Student: The target is a NUMOD4 domain-containing protein from Chryseobacterium.

Target sequence: MYQPTIKDTLSTNIESFPGEIWSDIPGYKDRYMISNYSRVKSIIYERSGKVNIIKKSYSSGKYKVTLICKRGKRKNPLCGRLCATVFLRPPEENEVVRYLDGNCRFDVVSNLRWTSKKDSTKEAFANRRFPANHGTGDLNGMAKLSPSKVLEIRKSFGEGIKQKDLASQYGVAQVSIQKIVSGKTWKNIN

Starting binder: SLEEQLKILEEMIQMVLKMRPRFSKFARENGGLKDSEIKEIQEDLELIYETLMMMAKEVEEEMEKQ

Predicted structure:
């Protein structure tokens, strides 16, 4: 599998990298798109054949881009936060981006997660101990997640079954179990 | 094979990455769903993505042991 690099995320070459996917940025329809590499391209003059990658700026240890709305107002969002918003989900109140390798310059979506400032260190550390389960990490585990399975997982956790054992039983990552039991995901199923 | 498993996982990851922004755009523009339903789907897509990414990482680690 192609492994993106920081150099790739900084490239202004209009050609897409392997696996790079582009999407509109909310509030900037017909002006800017962002990729899962956190690269931003201007499409303001696309009908004139002009499409270019906006150069990231580096500030306070993180990369930003300048976006200009139709009224001329300037915003300088963090590239990683923008990418996570688009390709993962919108942030909850007080969420920040966690960079999984600890390097805030590496803002590809695969290195990004949402976390609260208070909870990020403990939950992320606990989830880093995901057990090797093992030839059981295949696609069949995903097919088993459903509203009824989520309720079973929550019930079993309340009965004292460890998250590690639930991950093995349902064929999913331990991080997925943690989010189910903490109510971070599947919130509308009780 | 592990290589075939990884390829399938990578394809599914790309599908999920495309789905999230497209769903968000559709929901924003068409208004056919409640805000709670939109949030639930967005969180489900995140869970699926995270699970597929972890599965792909496990397969890659197993391939490196060969």
């Amino acid at each position: 599998m192609y492994q993106p690099t920081i150099k790739d995320t900084l490239s202004t070459n209009i050609e897409s990298f392997p696996g790079e996917i582009w999407s509109d940025i909310p509030g900037y329809k017909d002006r800017y798109m962002i990729s899962n590499y956190s690269r931003v391209k201007s499409i303001i003059y696309e009908r004139s054949g002009k499409v270019n990658i906006i150069k990231k700026s580096y500030s306070s240890g993180k990369y930003k881009v300048t976006l200009i709305c139709k009224r001329g107002k300037r915003k300088n969002p963090l590239c990683g936060r923008l990418c996570a918003t688009v390709f993962l989900r919108p942030p909850e109140e007080n969420e920040v981006v966690r960079y999984l390798d600890g390097n805030c310059r590496f803002d590809v979506v695969s290195n990004l997660r949402w976390t609260s400032k208070k909870d990020s260190t403990k939950e992320a550390f606990a989830n880093r101990r995901f057990p090797a389960n093992h030839g059981t990490g295949d696609l069949n585990g995903m097919a088993k997640l459903s509203p009824s399975k989520v309720l079973e997982i929550r019930k079993s956790f309340g009965e004292g079954i460890k998250q590690k054992d639930l991950a093995s039983q349902y064929g999913v990552a331990q991080v997925s179990i943690q989010k189910i039991v903490s109510g971070k995901t599947w919130k509308n199923i009780n | 094979s592990l290589e075939e498993q990884l390829k399938i996982l990578e394809e599914m990851i790309q599908m999920v990455l495309k789905m999230r922004p497209r769903f968000s755009k559709f929901a924003r523009e068409n208004g056919g769903l409640k805000d709670s339903e939109i949030k639930e789907i967005q969180e489900d897509l995140e869970l699926i993505y995270e699970t597929l990414m972890m599965m792909a990482k496990e397969v890659e680690e197993e391939m490196e042991k060969q």

All structures and outcomes here are computed predictions, so real binding may differ.

The first mutant is K18->R/M53->E/E60->R. Binder K18 rests on target I21, M53 grazes target S110, and E60 hydrogen-bonds to target Q3. What happens?

Tutor: The modelled interface improves, and this mutant becomes the reference, the design on which further mutations are made and judged. R18 and E53 keep the old contacts, while R60 lies against Q3 without the hydrogen bond. The binder shifts: its L6 reaches target M1, its L17 leaves target N36, and its R20 stops packing against target V86 and P90. No single mutation can be credited.

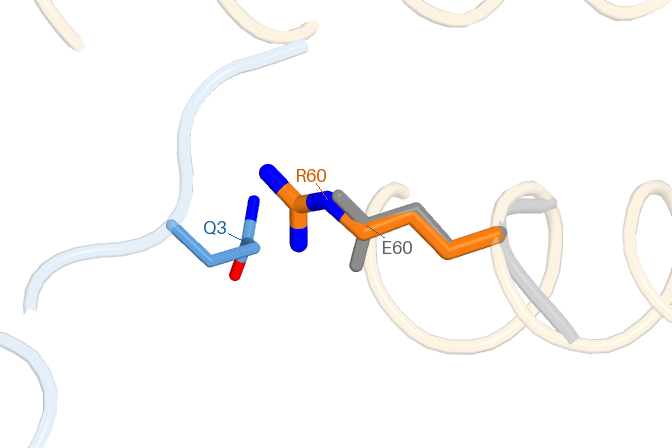
E60->R near target Q3, with the old binder laid onto the new pose, the old side chain gray, the new one orange and the target blue. These views use one predicted model apiece and draw its polar contacts as dashes; only those that persist from model to model count as bonds in the text.

Student: Binder L17 sits against target I21, F87 and V109. What does L17->Y do?

Tutor: The modelled interface deteriorates sharply, and the binder can no longer be placed reliably. Tyrosine is probably too bulky for this hydrophobic patch, and its hydroxyl may be costly to bury.

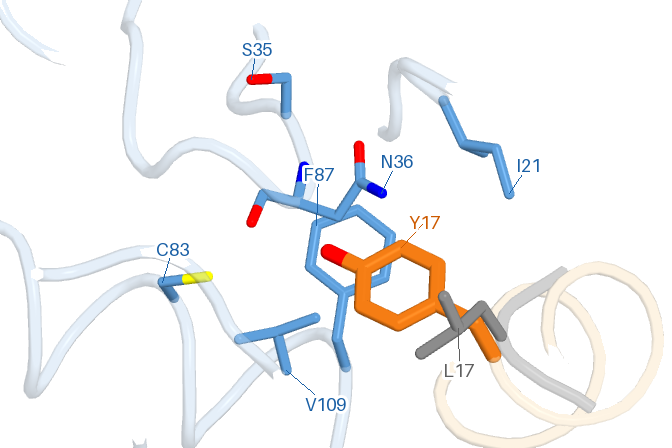
L17->Y laid onto the earlier pose, among target I21, N36, F87 and V109.

Student: And L47->F? That leucine only brushes target M142.

Tutor: The modelled interface is essentially unchanged, so the reference keeps leucine. The pose moves, but F47 finds no lasting partner, suggesting that this position contributes little.

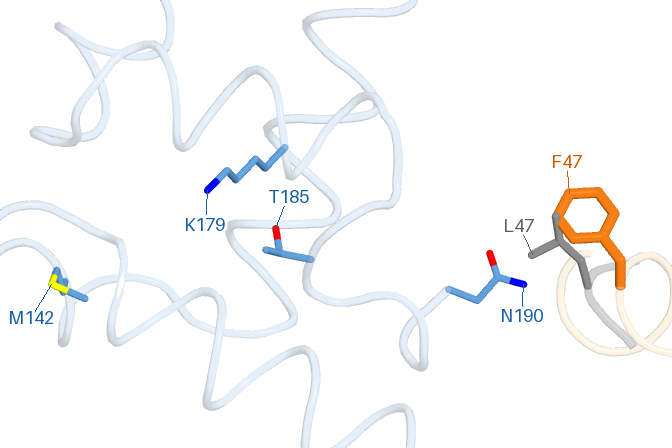
L47->F with target M142, K179, T185 and N190.

Student: What about L17->F, at the leucine touching target I21, F87 and V109?

Tutor: There the modelled interface deteriorates greatly, leaving no dependable pose. Phenylalanine is hydrophobic and lacks tyrosine's hydroxyl, so the ring's size or shape is the likelier problem.

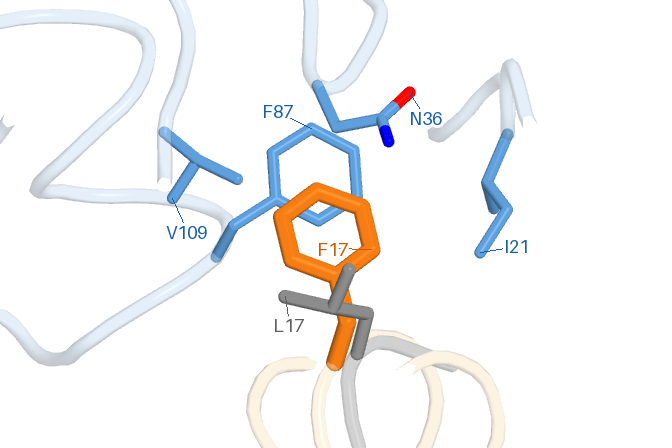
L17->F laid onto the earlier pose, beside target I21, N36, F87 and V109.

Student: How does L17->T fare against the same patch?

Tutor: Again the modelled interface deteriorates severely, and the binder's placement is uncertain. Threonine is shorter, polar and less suited to a helix, so it probably cannot fill the space as leucine does.

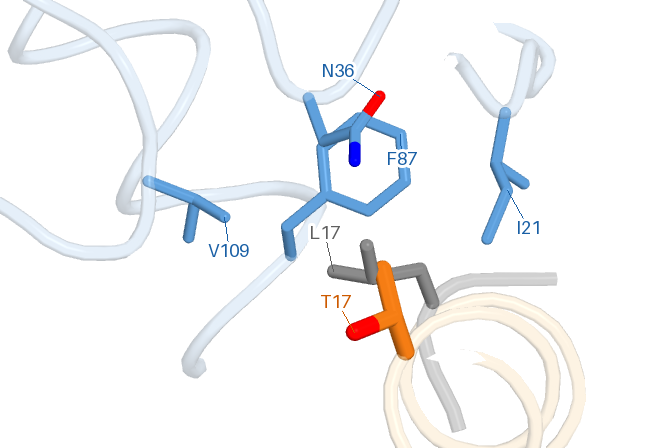
L17->T beside target I21, N36, F87 and V109.

Student: Next is E53->A/E58->R/R60->Q. Binder E53 grazes target S110, E58 has no regular partner, and R60 leans on target Q3.

Tutor: The modelled interface deteriorates, and the reference stands. In a shifted pose, A53 just reaches target R113, R58 has no stable contact, and Q60 lies against target M1 instead of Q3. Losing the glutamate at 53 or the arginine at 60 may matter, but the effects cannot be separated.

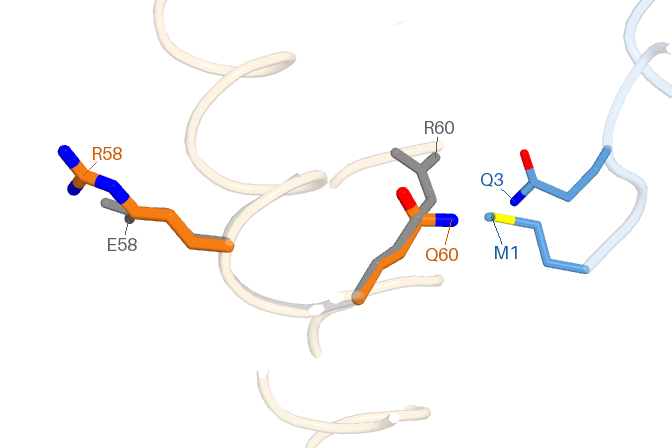
R60->Q and E58->R with target M1 and Q3, the old binder laid onto the new pose.

Student: What follows from L17->Q, where leucine meets target I21, F87 and V109?

Tutor: The modelled interface deteriorates markedly, and no trustworthy pose emerges. Glutamine has enough reach, but its amide presumably finds poor hydrogen-bonding options among those nonpolar side chains.

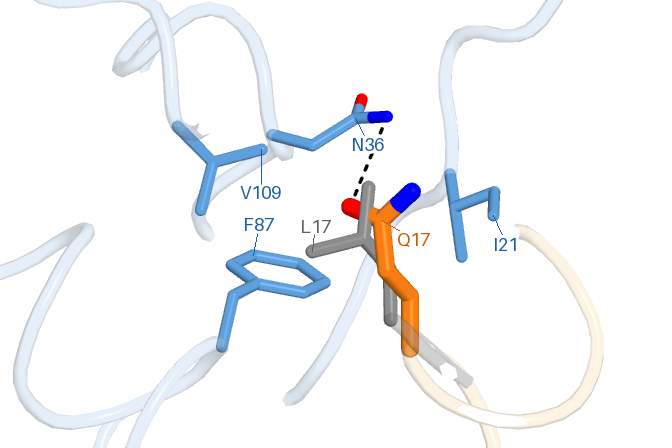
L17->Q with target I21, N36, F87 and V109.

Student: Binder K25 lies near another positive charge, target K29. What does K25->R give?

Tutor: With this mutation the modelled interface improves, and R25 joins the reference. It forms a salt bridge with target D24, and as the pose adjusts, binder R20 gains a hydrogen bond to the backbone of target F87. The charge is the same, so arginine's longer reach and broader charged group probably explain the gain.

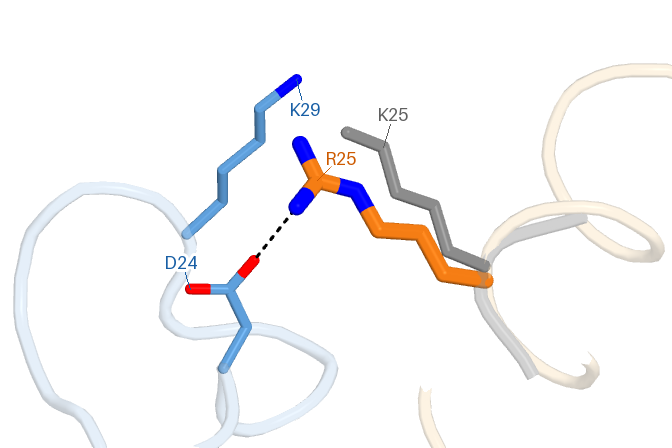
K25->R with target D24 and K29, the old binder laid onto the new pose.

Student: Consider E40->A/E43->N/E53->R. Binder E40 has no lasting contact, E43 sits near the similarly charged target E92, and E53 now rests on target S110.

Tutor: The modelled interface deteriorates heavily. A40 remains unengaged, and N43 skims target R89. R53 touches S110 and hydrogen-bonds to its backbone, but sits near the positive target R113. The binder shifts, and its R20 and Y49 lose hydrogen bonds to the backbones of target F87 and S110, respectively. Repulsion and those lost bonds may contribute, though no mutation is isolated.

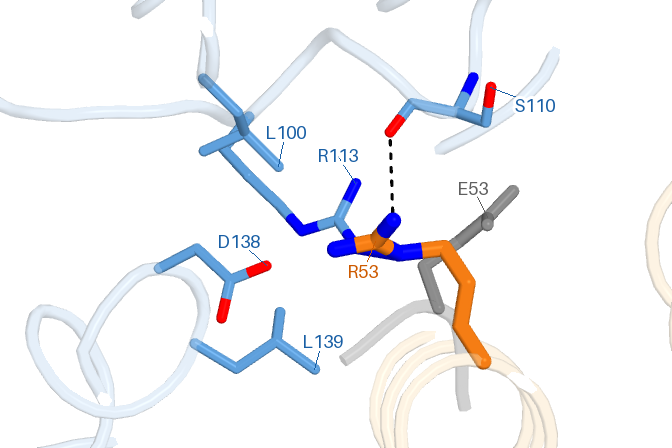
E53->R with nearby target residues, including S110 and R113.

Student: And E40->Q alone, at that glutamate without a steady target partner?

Tutor: The modelled interface stays about level, and the mutation is not carried forward. The pose shifts, but Q40 is equally unengaged, so the charge here seems unimportant.

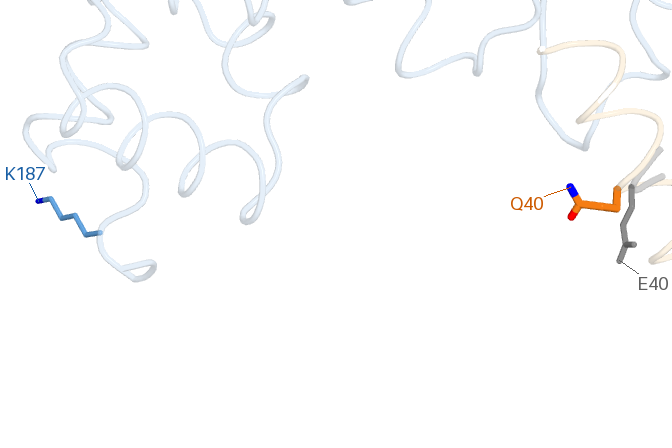
E40->Q with target K187.

Student: What about L17->F/E43->A? The leucine contacts target I21, F87 and V109, and the glutamate is near target E92.

Tutor: The modelled interface deteriorates steeply, with no reliable placement. L17->F does this alone too, so removing a possible repulsion at binder position 43 apparently cannot compensate.

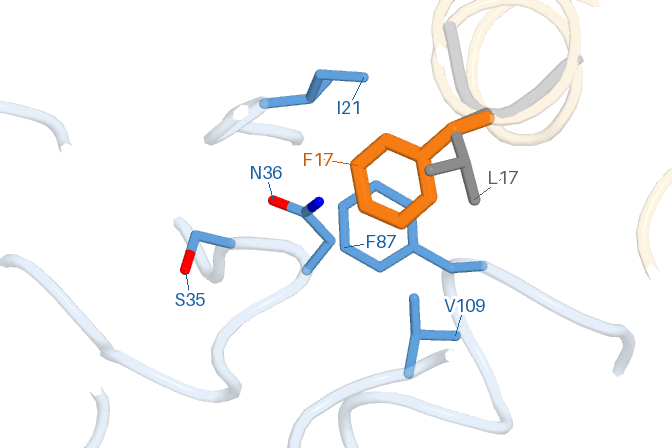
L17->F laid onto the earlier pose, near target I21, S35, N36, F87 and V109.

Student: Then comes L17->S/R18->S/D44->H. Binder L17 occupies its hydrophobic patch, R18 lies on target I21, and D44 grazes target K184.

Tutor: The modelled interface deteriorates drastically, and the pose is too uncertain to assign contacts. Two small serines would probably leave I21 and its neighbours poorly covered, although the histidine's share is unknown.

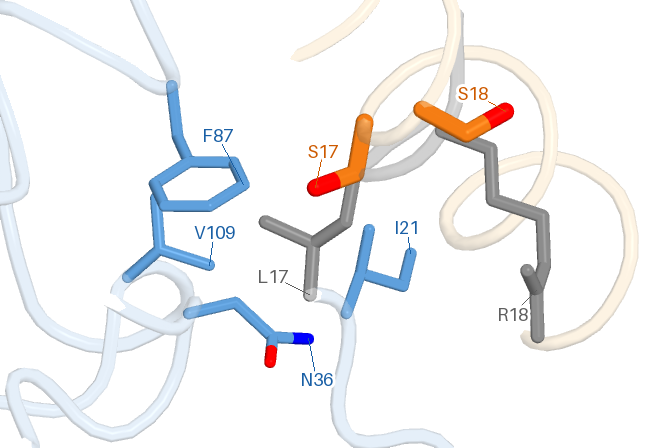
L17->S and R18->S with target I21, N36, F87 and V109.

Student: Binder Y49 presses against target L88 and hydrogen-bonds to the backbone of target S110. How does Y49->I do?

Tutor: By a wide margin, the modelled interface deteriorates, and the binder has no convincing pose. Isoleucine is hydrophobic but offers neither the ring nor the hydroxyl; either or both may be needed.

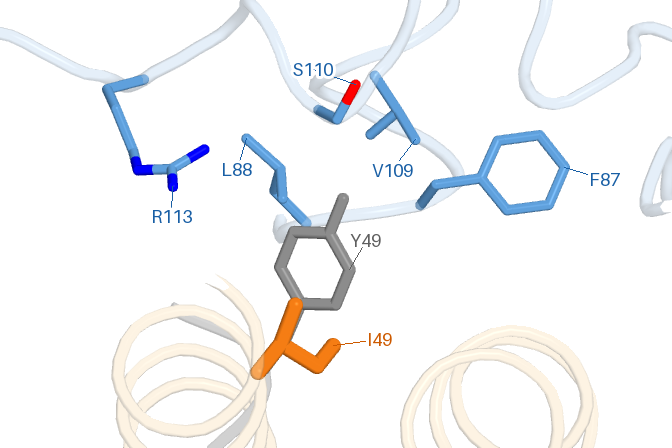
Y49->I laid onto the earlier pose, near target F87, L88, V109, S110 and R113.

Student: In L6->Y/E40->Y/M55->N, none of the replaced residues consistently touches the target in the current reference. What happens?

Tutor: The modelled interface deteriorates, so none is kept. Y6 meets target M1 and hydrogen-bonds to target Q3, but the pose shifts and binder E10 loses M1. Y40 and N55 find no steady partners. These contacts do not clearly explain the decline.

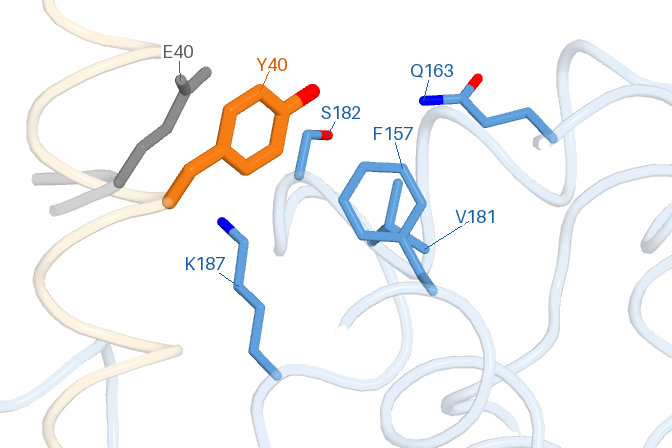
E40->Y with target F157, Q163, V181, S182 and K187.

Student: Binder R20 lies along target F87, L88 and R89, hydrogen-bonding to the backbones of F87 and L88. What does R20->Q do?

Tutor: The modelled interface improves greatly, making this mutant the reference. Q20 keeps the packing against F87 and L88 and the bond to the L88 backbone, while a shift brings binder P21 onto target V86. A shorter, neutral side chain plausibly allows a closer fit and avoids placing positive charge beside target R89.

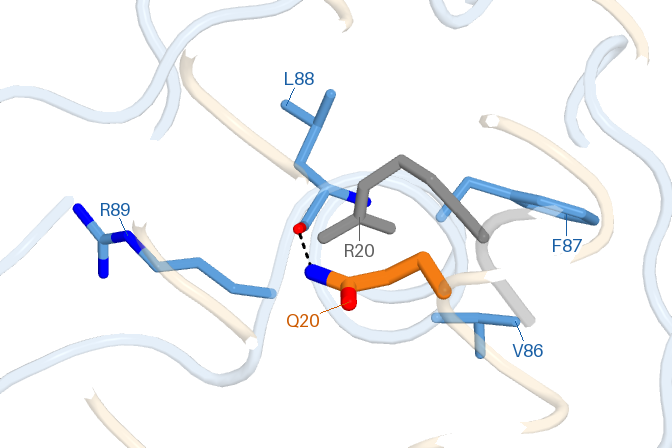
R20->Q with target V86, F87, L88 and R89.

Student: Next is L17->F/R28->Q/M54->L. Binder L17 touches target I21, F87 and V109, R28 touches target P26, and M54 touches target A143.

Tutor: Here the modelled interface deteriorates strongly. F17 does retain leucine's partners this time, but Q28 and L54 have no stable contacts. As the binder moves, its P21 leaves target V86 and its Y49 loses the bond to target S110. The ring may push the binder out of position, though the other mutations could also contribute.

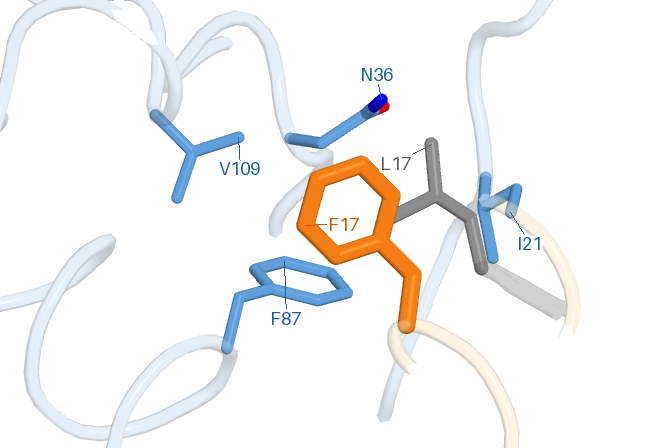
L17->F among target I21, N36, F87 and V109.

Student: And I38->V/E43->R? Binder I38 has no regular target contact, and E43 remains near target E92.

Tutor: The modelled interface improves, and both mutations enter the reference. V38 stays unengaged. R43 lies against target R89 and E92 and forms a salt bridge with E92, while binder K39 loses its own bridge to E92 in the shifted pose. Turning repulsion into attraction is a plausible reason, despite the positive R89 nearby, but neither mutation appears alone.

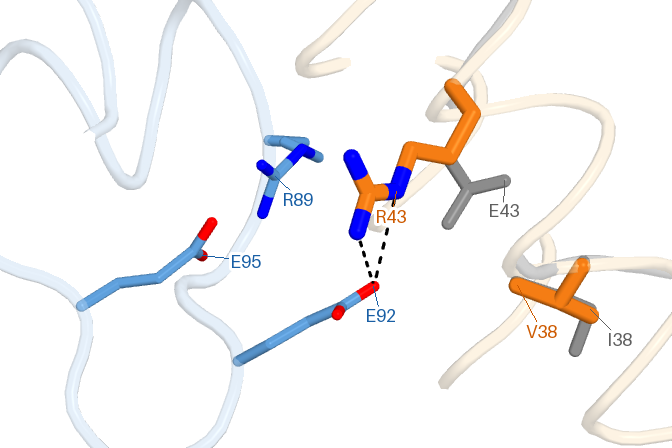
E43->R and I38->V with target R89, E92 and E95.

Student: Which design is best overall?

Tutor: This last one, whose modelled interface improves greatly over the start and is confidently predicted. It carries K18->R/R20->Q/K25->R/I38->V/E43->R/M53->E/E60->R.

Final binder: SLEEQLKILEEMIQMVLRMQPRFSRFARENGGLKDSEVKEIQRDLELIYETLEMMAKEVREEMEKQ

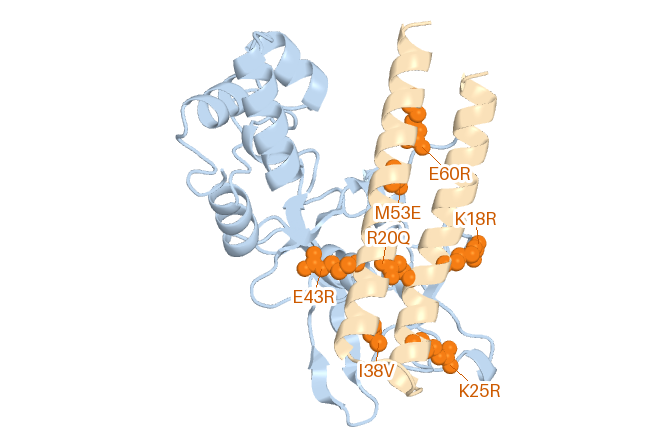
The final complex, with the target pale blue, the binder pale orange and the side chains that differ from the start as orange spheres.

Student: What does this target want from a binder?

Tutor: The predictions favor a closely fitted hydrophobic centre. On the binder's first helix, that means leucine at 17 against target I21, F87 and V109, and neutral glutamine at 20 bonding to the backbone of target L88. On the second, it means tyrosine at 49, covering L88 and reaching the backbone of target S110.

Around that centre, they favor complementary charges: binder R25 with target D24 and, less certainly, binder R43 with target E92. Binder E46 and E50 also pair with target R89 and R113, though no mutant tests them. The single mutations at binder positions 40 and 47 make little difference.

The things to avoid in the binder are aromatic or polar residues at 17, isoleucine in place of Y49, and possibly a positive charge at 53, beside target R113.